# Side-chain changes in a nanobody against a secreted protein

The target is a secreted protein, or possibly one domain of it: MKALVLFLCAFSTAAIADSQCGPFHLGTSEKNDGWARINGAKPESQKFTFLKAKDDYDNVKMQWMVPTNSPGHWYGMDYVKKDGKAILNVQLVQANMNAPRVYGTYDCKKVN

The binder starts as this 126-residue nanobody: QVQLVESGGGLVQPGGSLRLSCAASGFSFSSSNVLLVGWFRQAPGQGLEAVAAINVDLGLTYYADSVKGRFTISRDNSKNTLYLQMNSLRAEDTAVYYCAAELSSSSTSGNYYDYWGQGTLVTVSS

The site combines target strands bearing Phe24, Tyr75, Val90 to Leu92 and Tyr103 with loops around Ser70 and Pro100. The nanobody's CDR2 lies against the strands, while CDR1 meets target His73, Leu92 and Val102, and CDR3 reaches target Ser70. Numbering is sequential along each chain and follows no antibody scheme. All structures and outcomes here are computed predictions, plausible but untested by experiment.

## I54W and D57Y

The variant with I54W and D57Y, both in CDR2, ranks far worse than the starting design. Originally, binder Ile54 only grazes target Val102, and binder Asp57 hydrogen-bonds to target Tyr75. With both aromatics in place, the nanobody has no reliable modelled position. Crowding is plausible, but this pair cannot tell us which change is responsible.

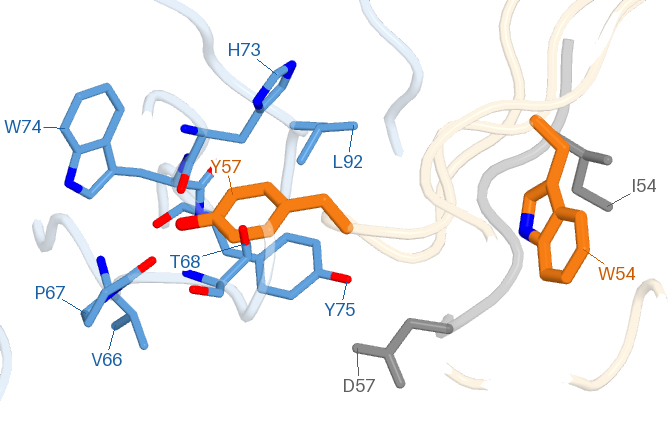
D57Y and I54W are laid onto the earlier pose near target Thr68, His73, Tyr75 and Leu92, with old side chains gray, new ones orange and target residues blue. Each close-up shows one of several predicted models, with close polar atoms joined by dashes; the text follows the consensus of the predictions, so the two can differ.

## I54W

On its own, I54W also comes out far behind the start in the prediction. Isoleucine makes only glancing contact with target Val102, yet tryptophan leaves the binding mode uncertain. The bulky indole may disturb how CDR2 is held, which could matter even where direct contact is slight.

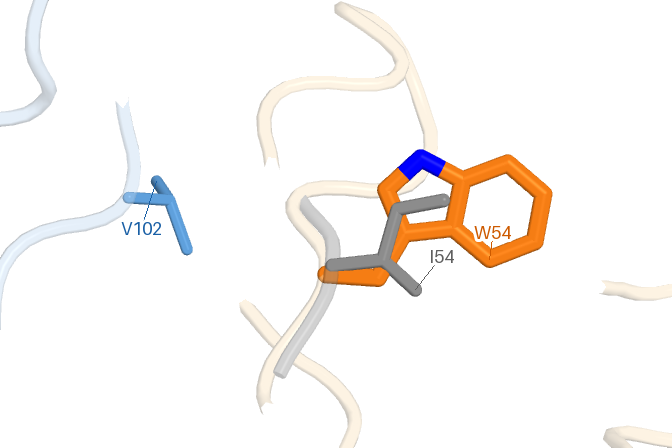
I54W is superimposed on the earlier pose beside target Val102.

## D57S

Changing CDR2 by D57S gives a predicted loss against the start. Aspartate offers a carboxylate to the hydroxyl of target Tyr75, whereas serine is shorter and uncharged. It may fail to reach that partner, although the variant's placement is too uncertain to confirm this.

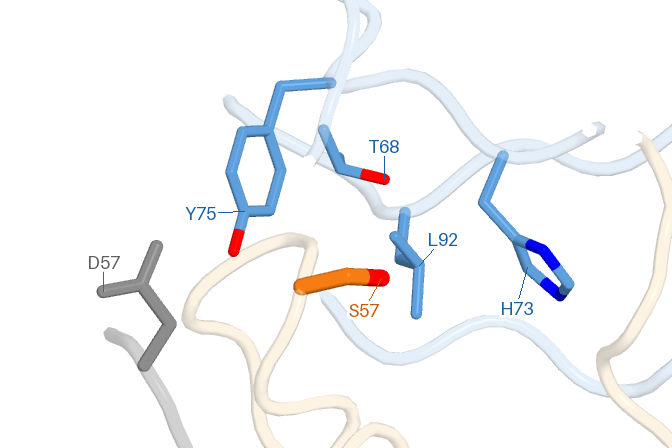
D57S is laid onto the earlier pose with target Thr68, His73, Tyr75 and Leu92.

## L60V and T61Y

Together, L60V and T61Y in CDR2 bring a large predicted loss. In the starting design, binder Leu60 nestles among target Tyr75, Val90, Gln91, Val102 and Tyr103, while binder Thr61 makes a main-chain hydrogen bond with the backbone of target Tyr103. No dependable complex emerges for the variant. Shortening the leucine could loosen the packing, and the added ring could disturb the backbone pairing.

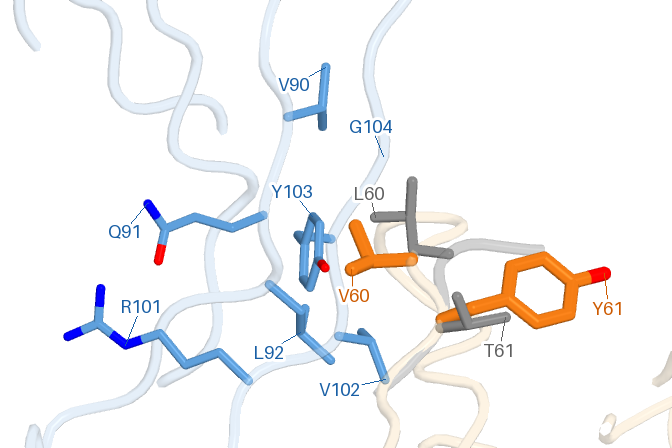
L60V and T61Y are overlaid on the earlier pose near target Val90, Gln91, Val102 and Tyr103.

## L103Y and T108Y

The CDR3 changes L103Y and T108Y rank far worse than the start. Neither original residue holds a steady contact with the target, and the variant cannot be placed reliably, so the contacts do not explain the result. An altered loop conformation is one possibility.

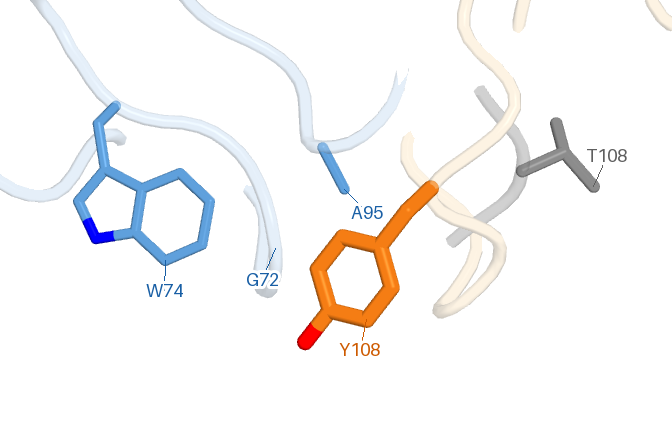
T108Y is shown with target Gly72, Trp74 and Ala95.

## D57E

With D57E in CDR2, predicted affinity increases greatly, and this variant becomes the best design so far. Glutamate keeps the hydrogen bond to target Tyr75, adds one to the backbone of target Asn69, and lies against target Thr68, Asn69 and Tyr75. The extra methylene probably lets the same acidic group bridge the strand and the neighbouring loop.

That loop picks up other contacts too. Binder Ser32 now touches target Asn69 and forms a backbone hydrogen bond with target Ser70, against which binder Ser104 also settles.

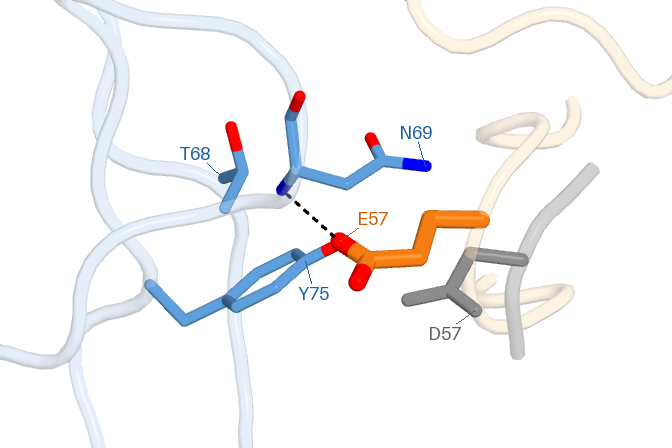
D57E is shown beside target Thr68, Asn69 and Tyr75.

## T108S

Adding T108S to the Glu57 design leaves the ranking about the same, and the change is not kept. Neither threonine nor serine at this CDR3 position engages the target consistently, so the lost methyl group seems to matter little.

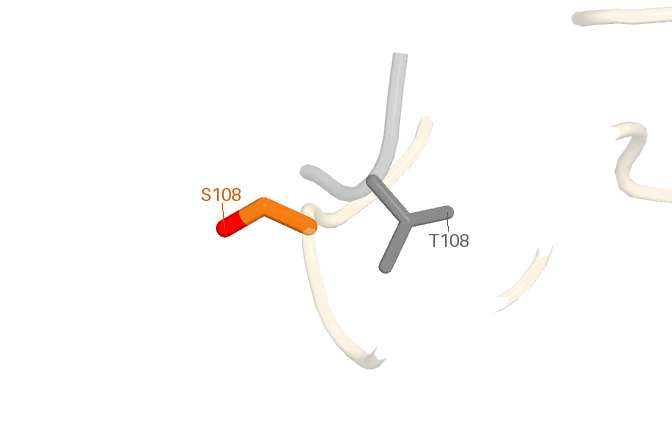
T108S is shown with no target residue close enough to draw.

## S32Q and V34Y

In CDR1, S32Q with V34Y falls far behind the best design so far in the prediction. Binder Ser32 had engaged target Asn69 and Ser70, and binder Val34 had brushed that same serine. Neither replacement holds a target contact, and binder Glu57 loses its packing against target Thr68. One or both larger side chains may stop CDR1 from seating against this loop.

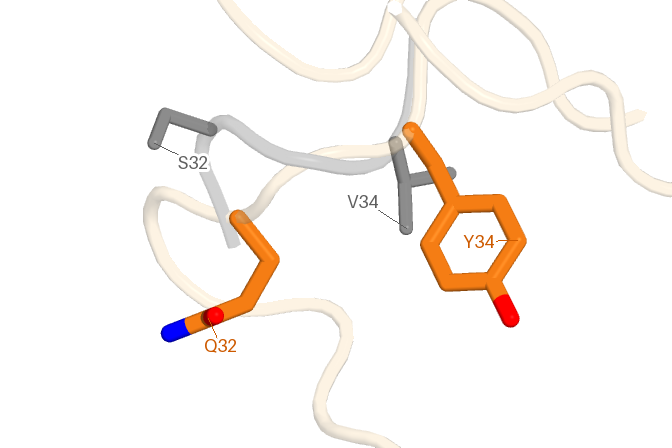
S32Q and V34Y are shown with the old binder laid onto the new pose and no target residue near enough to draw.

## L58V

The CDR2 change L58V ranks about level with the best design so far and is not carried forward. Valine retains leucine's contacts with target Phe24 and Tyr75 and adds target Pro23. Elsewhere there are trades: binder Leu60 gains target Tyr106, binder Ala50 loses target Pro100, and binder Ser104 exchanges packing for a hydrogen bond at target Ser70. The aromatic patch appears to accept either aliphatic side chain.

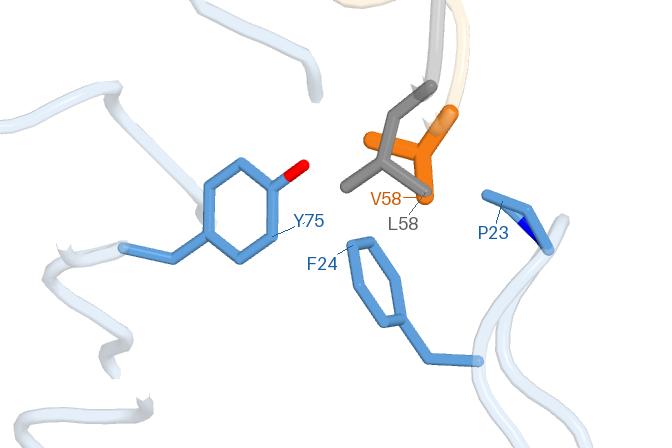
L58V is shown against target Pro23, Phe24 and Tyr75.

## L35Y

Predicted affinity decreases sharply with L35Y in CDR1. Like leucine, tyrosine rests against target His73 and Leu92, and it extends to target Thr68 and Ser70. Around it, binder Ser32 gives up its earlier contacts for a backbone hydrogen bond with target Asn69, to which binder Ser104 also bonds. Binder Leu60 trades target Gln91 for Tyr106. The ring may win its new contacts by displacing a more favorable arrangement.

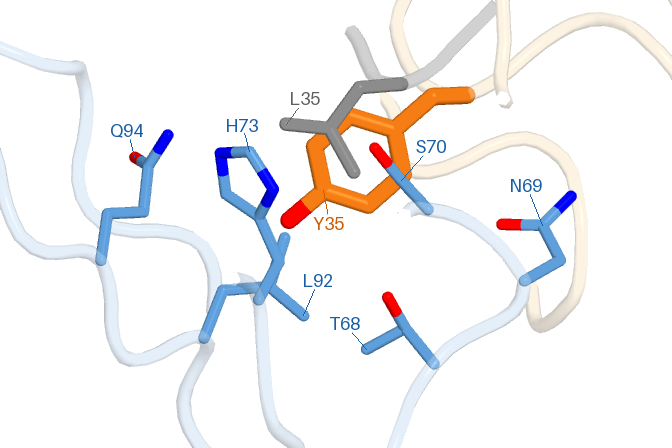
L35Y is shown among target Thr68, Asn69, Ser70, His73 and Leu92.

## L36V

L36V, also in CDR1, comes out ahead in the prediction and joins Glu57 in the best design so far. Leucine pressed against target Leu92 and Val102, which valine only skims. The gains lie elsewhere: framework Phe40 meets target Pro100, binder Asn55 meets target Val102, and binder Ser104 swaps packing for a hydrogen bond to target Ser70. Although binder Leu35 loses target Leu92, the smaller residue may let the surrounding surface settle more comfortably.

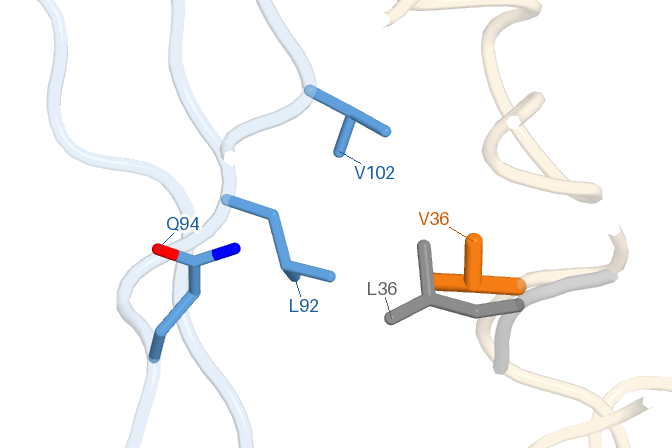
L36V is shown near target Leu92, Gln94 and Val102.

## V36N and L58M

Combining V36N in CDR1 with L58M in CDR2 ranks better than the Val36 design, and both changes are carried forward. Binder Asn36 replaces valine's marginal contacts with a hydrogen bond to target Gln94, a natural partner for an amide. Flexible Met58 keeps target Phe24 and Tyr75 and reaches target Pro23.

Binder Leu35 regains target Leu92 and binder Leu60 adds target Leu92 and Tyr106, while binder Ser32 loses its backbone bond with target Ser70. The new polar contact and broader packing could both help, but neither change is tested alone.

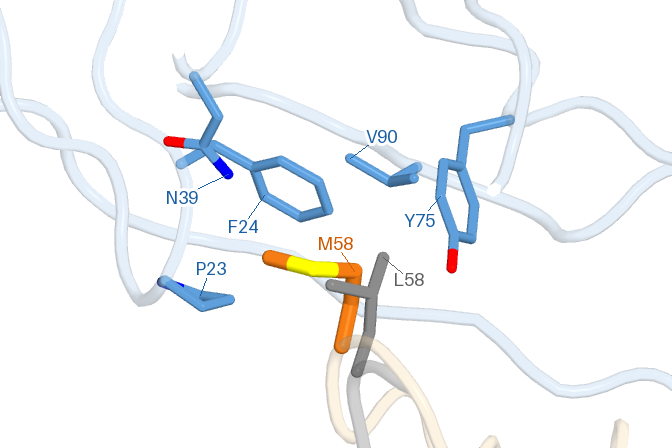
L58M is shown with target Pro23, Phe24, Asn39, Tyr75 and Val90.

## T108S in the Asn36 and Met58 background

Repeated on the best design so far, T108S makes essentially no difference to the prediction, so threonine stays. Once more, neither side chain has a lasting contact with the target.

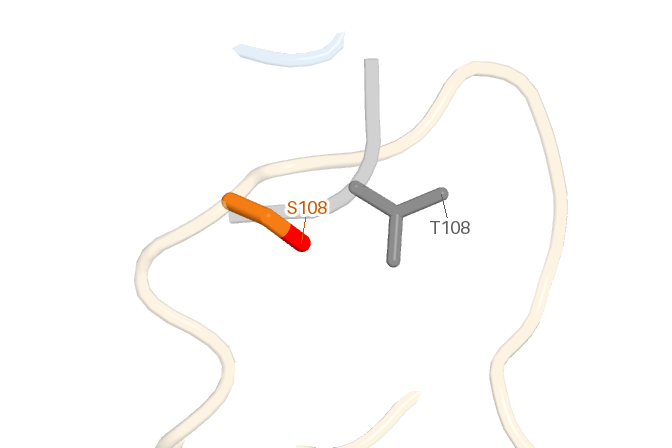
T108S is shown with the old binder laid onto the new pose and no target residue in drawing range.

## T61Y

By itself, T61Y in CDR2 produces a large predicted loss. Binder Thr61 pairs with target Tyr103 through main-chain atoms that tyrosine also has, yet the variant finds no well-defined position. Threonine's β-branched side chain may favor the extended backbone needed here, or the ring may not fit. This change could account for the earlier loss with L60V, leaving that valine's own effect unknown.

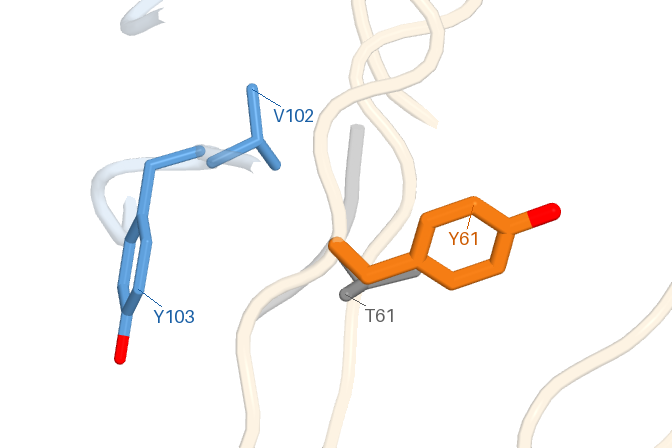
T61Y is laid onto the earlier pose beside target Val102 and Tyr103.

## S109L and Y112L

The CDR3 variant carrying S109L and Y112L ranks far worse. In the best design so far, binder Tyr112 makes a backbone hydrogen bond with target Asn96 and leans on target Asn98, which binder Ser109 scarcely reaches. The variant's position is unresolved. Losing a flat ring against this polar loop may be costly, but so may replacing a small serine with leucine.

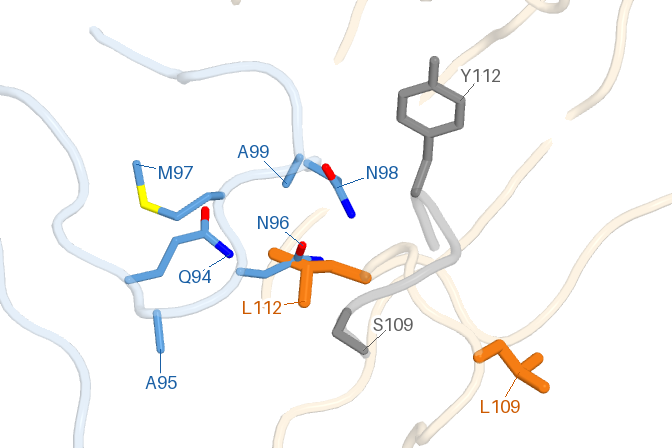
Y112L and S109L are overlaid on the earlier pose along target Gln94 to Ala99.

## L60T

With L60T in CDR2, predicted affinity decreases steeply. Binder Leu60 by now contacts target Tyr75, Val90, Gln91, Leu92, Val102, Tyr103 and Tyr106, a largely hydrophobic surface. The threonine variant yields no trustworthy complex, probably because a shorter, polar side chain covers that surface poorly.

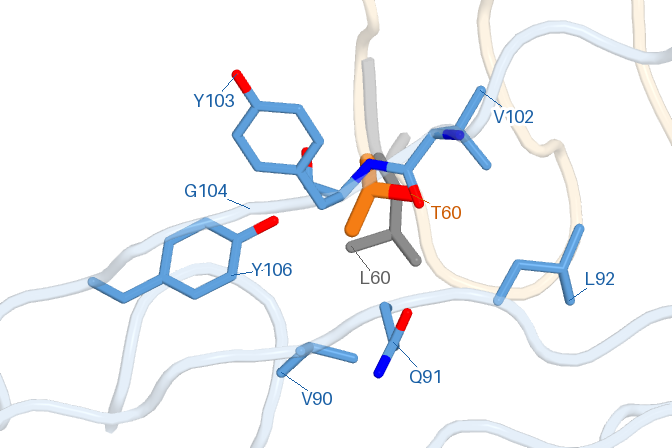
L60T is laid onto the earlier pose among target Val90, Leu92, Val102, Tyr103 and Tyr106.

## The overall best design and what the target favors

The best design overall carries L36N, D57E and L58M: QVQLVESGGGLVQPGGSLRLSCAASGFSFSSSNVLNVGWFRQAPGQGLEAVAAINVEMGLTYYADSVKGRFTISRDNSKNTLYLQMNSLRAEDTAVYYCAAELSSSSTSGNYYDYWGQGTLVTVSS

It ranks far better than the start, and its interface is predicted with confidence.

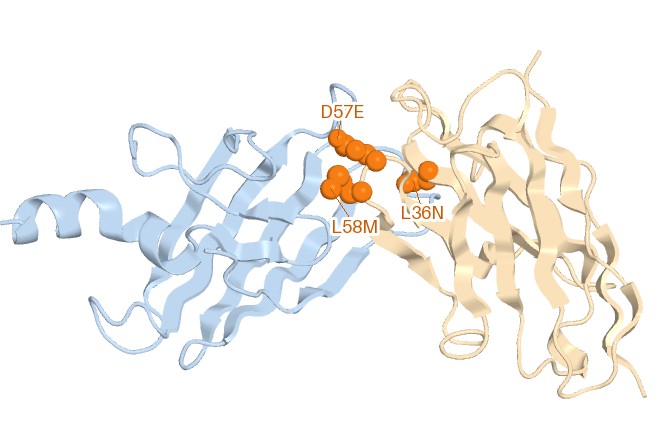
The whole final complex is shown with the target pale blue, the binder pale orange and side chains that differ from the start as orange spheres.

The predictions favor an interface built around CDR2. Binder Leu60 covers the hydrophobic surface around target Val90 and Val102, and binder Thr61 pairs with the backbone of target Tyr103. At binder position 57, glutamate is preferred, apparently for its reach to both target Tyr75 and the Asn69 backbone. Binder position 58 is more permissive, with leucine, valine and methionine all fitting against target Phe24 and Tyr75.

Around this core, the predictions favor leucine at binder position 35 and something smaller than leucine at 36, where asparagine can bond to target Gln94. In the final complex, binder Phe40, Tyr62 and Tyr113 gather around target Pro100, and binder Glu102 hydrogen-bonds to target Gln94 and Asn96, though no variant tests these residues.

The predictions argue against aromatic bulk at binder positions 35, 54 and 61, and against short polar side chains at 57 and 60. The binder pairs Ser32 and Val34, Leu103 and Thr108, and Ser109 and Tyr112 also call for caution, although their losses come only from double changes and serine is tolerated at 108.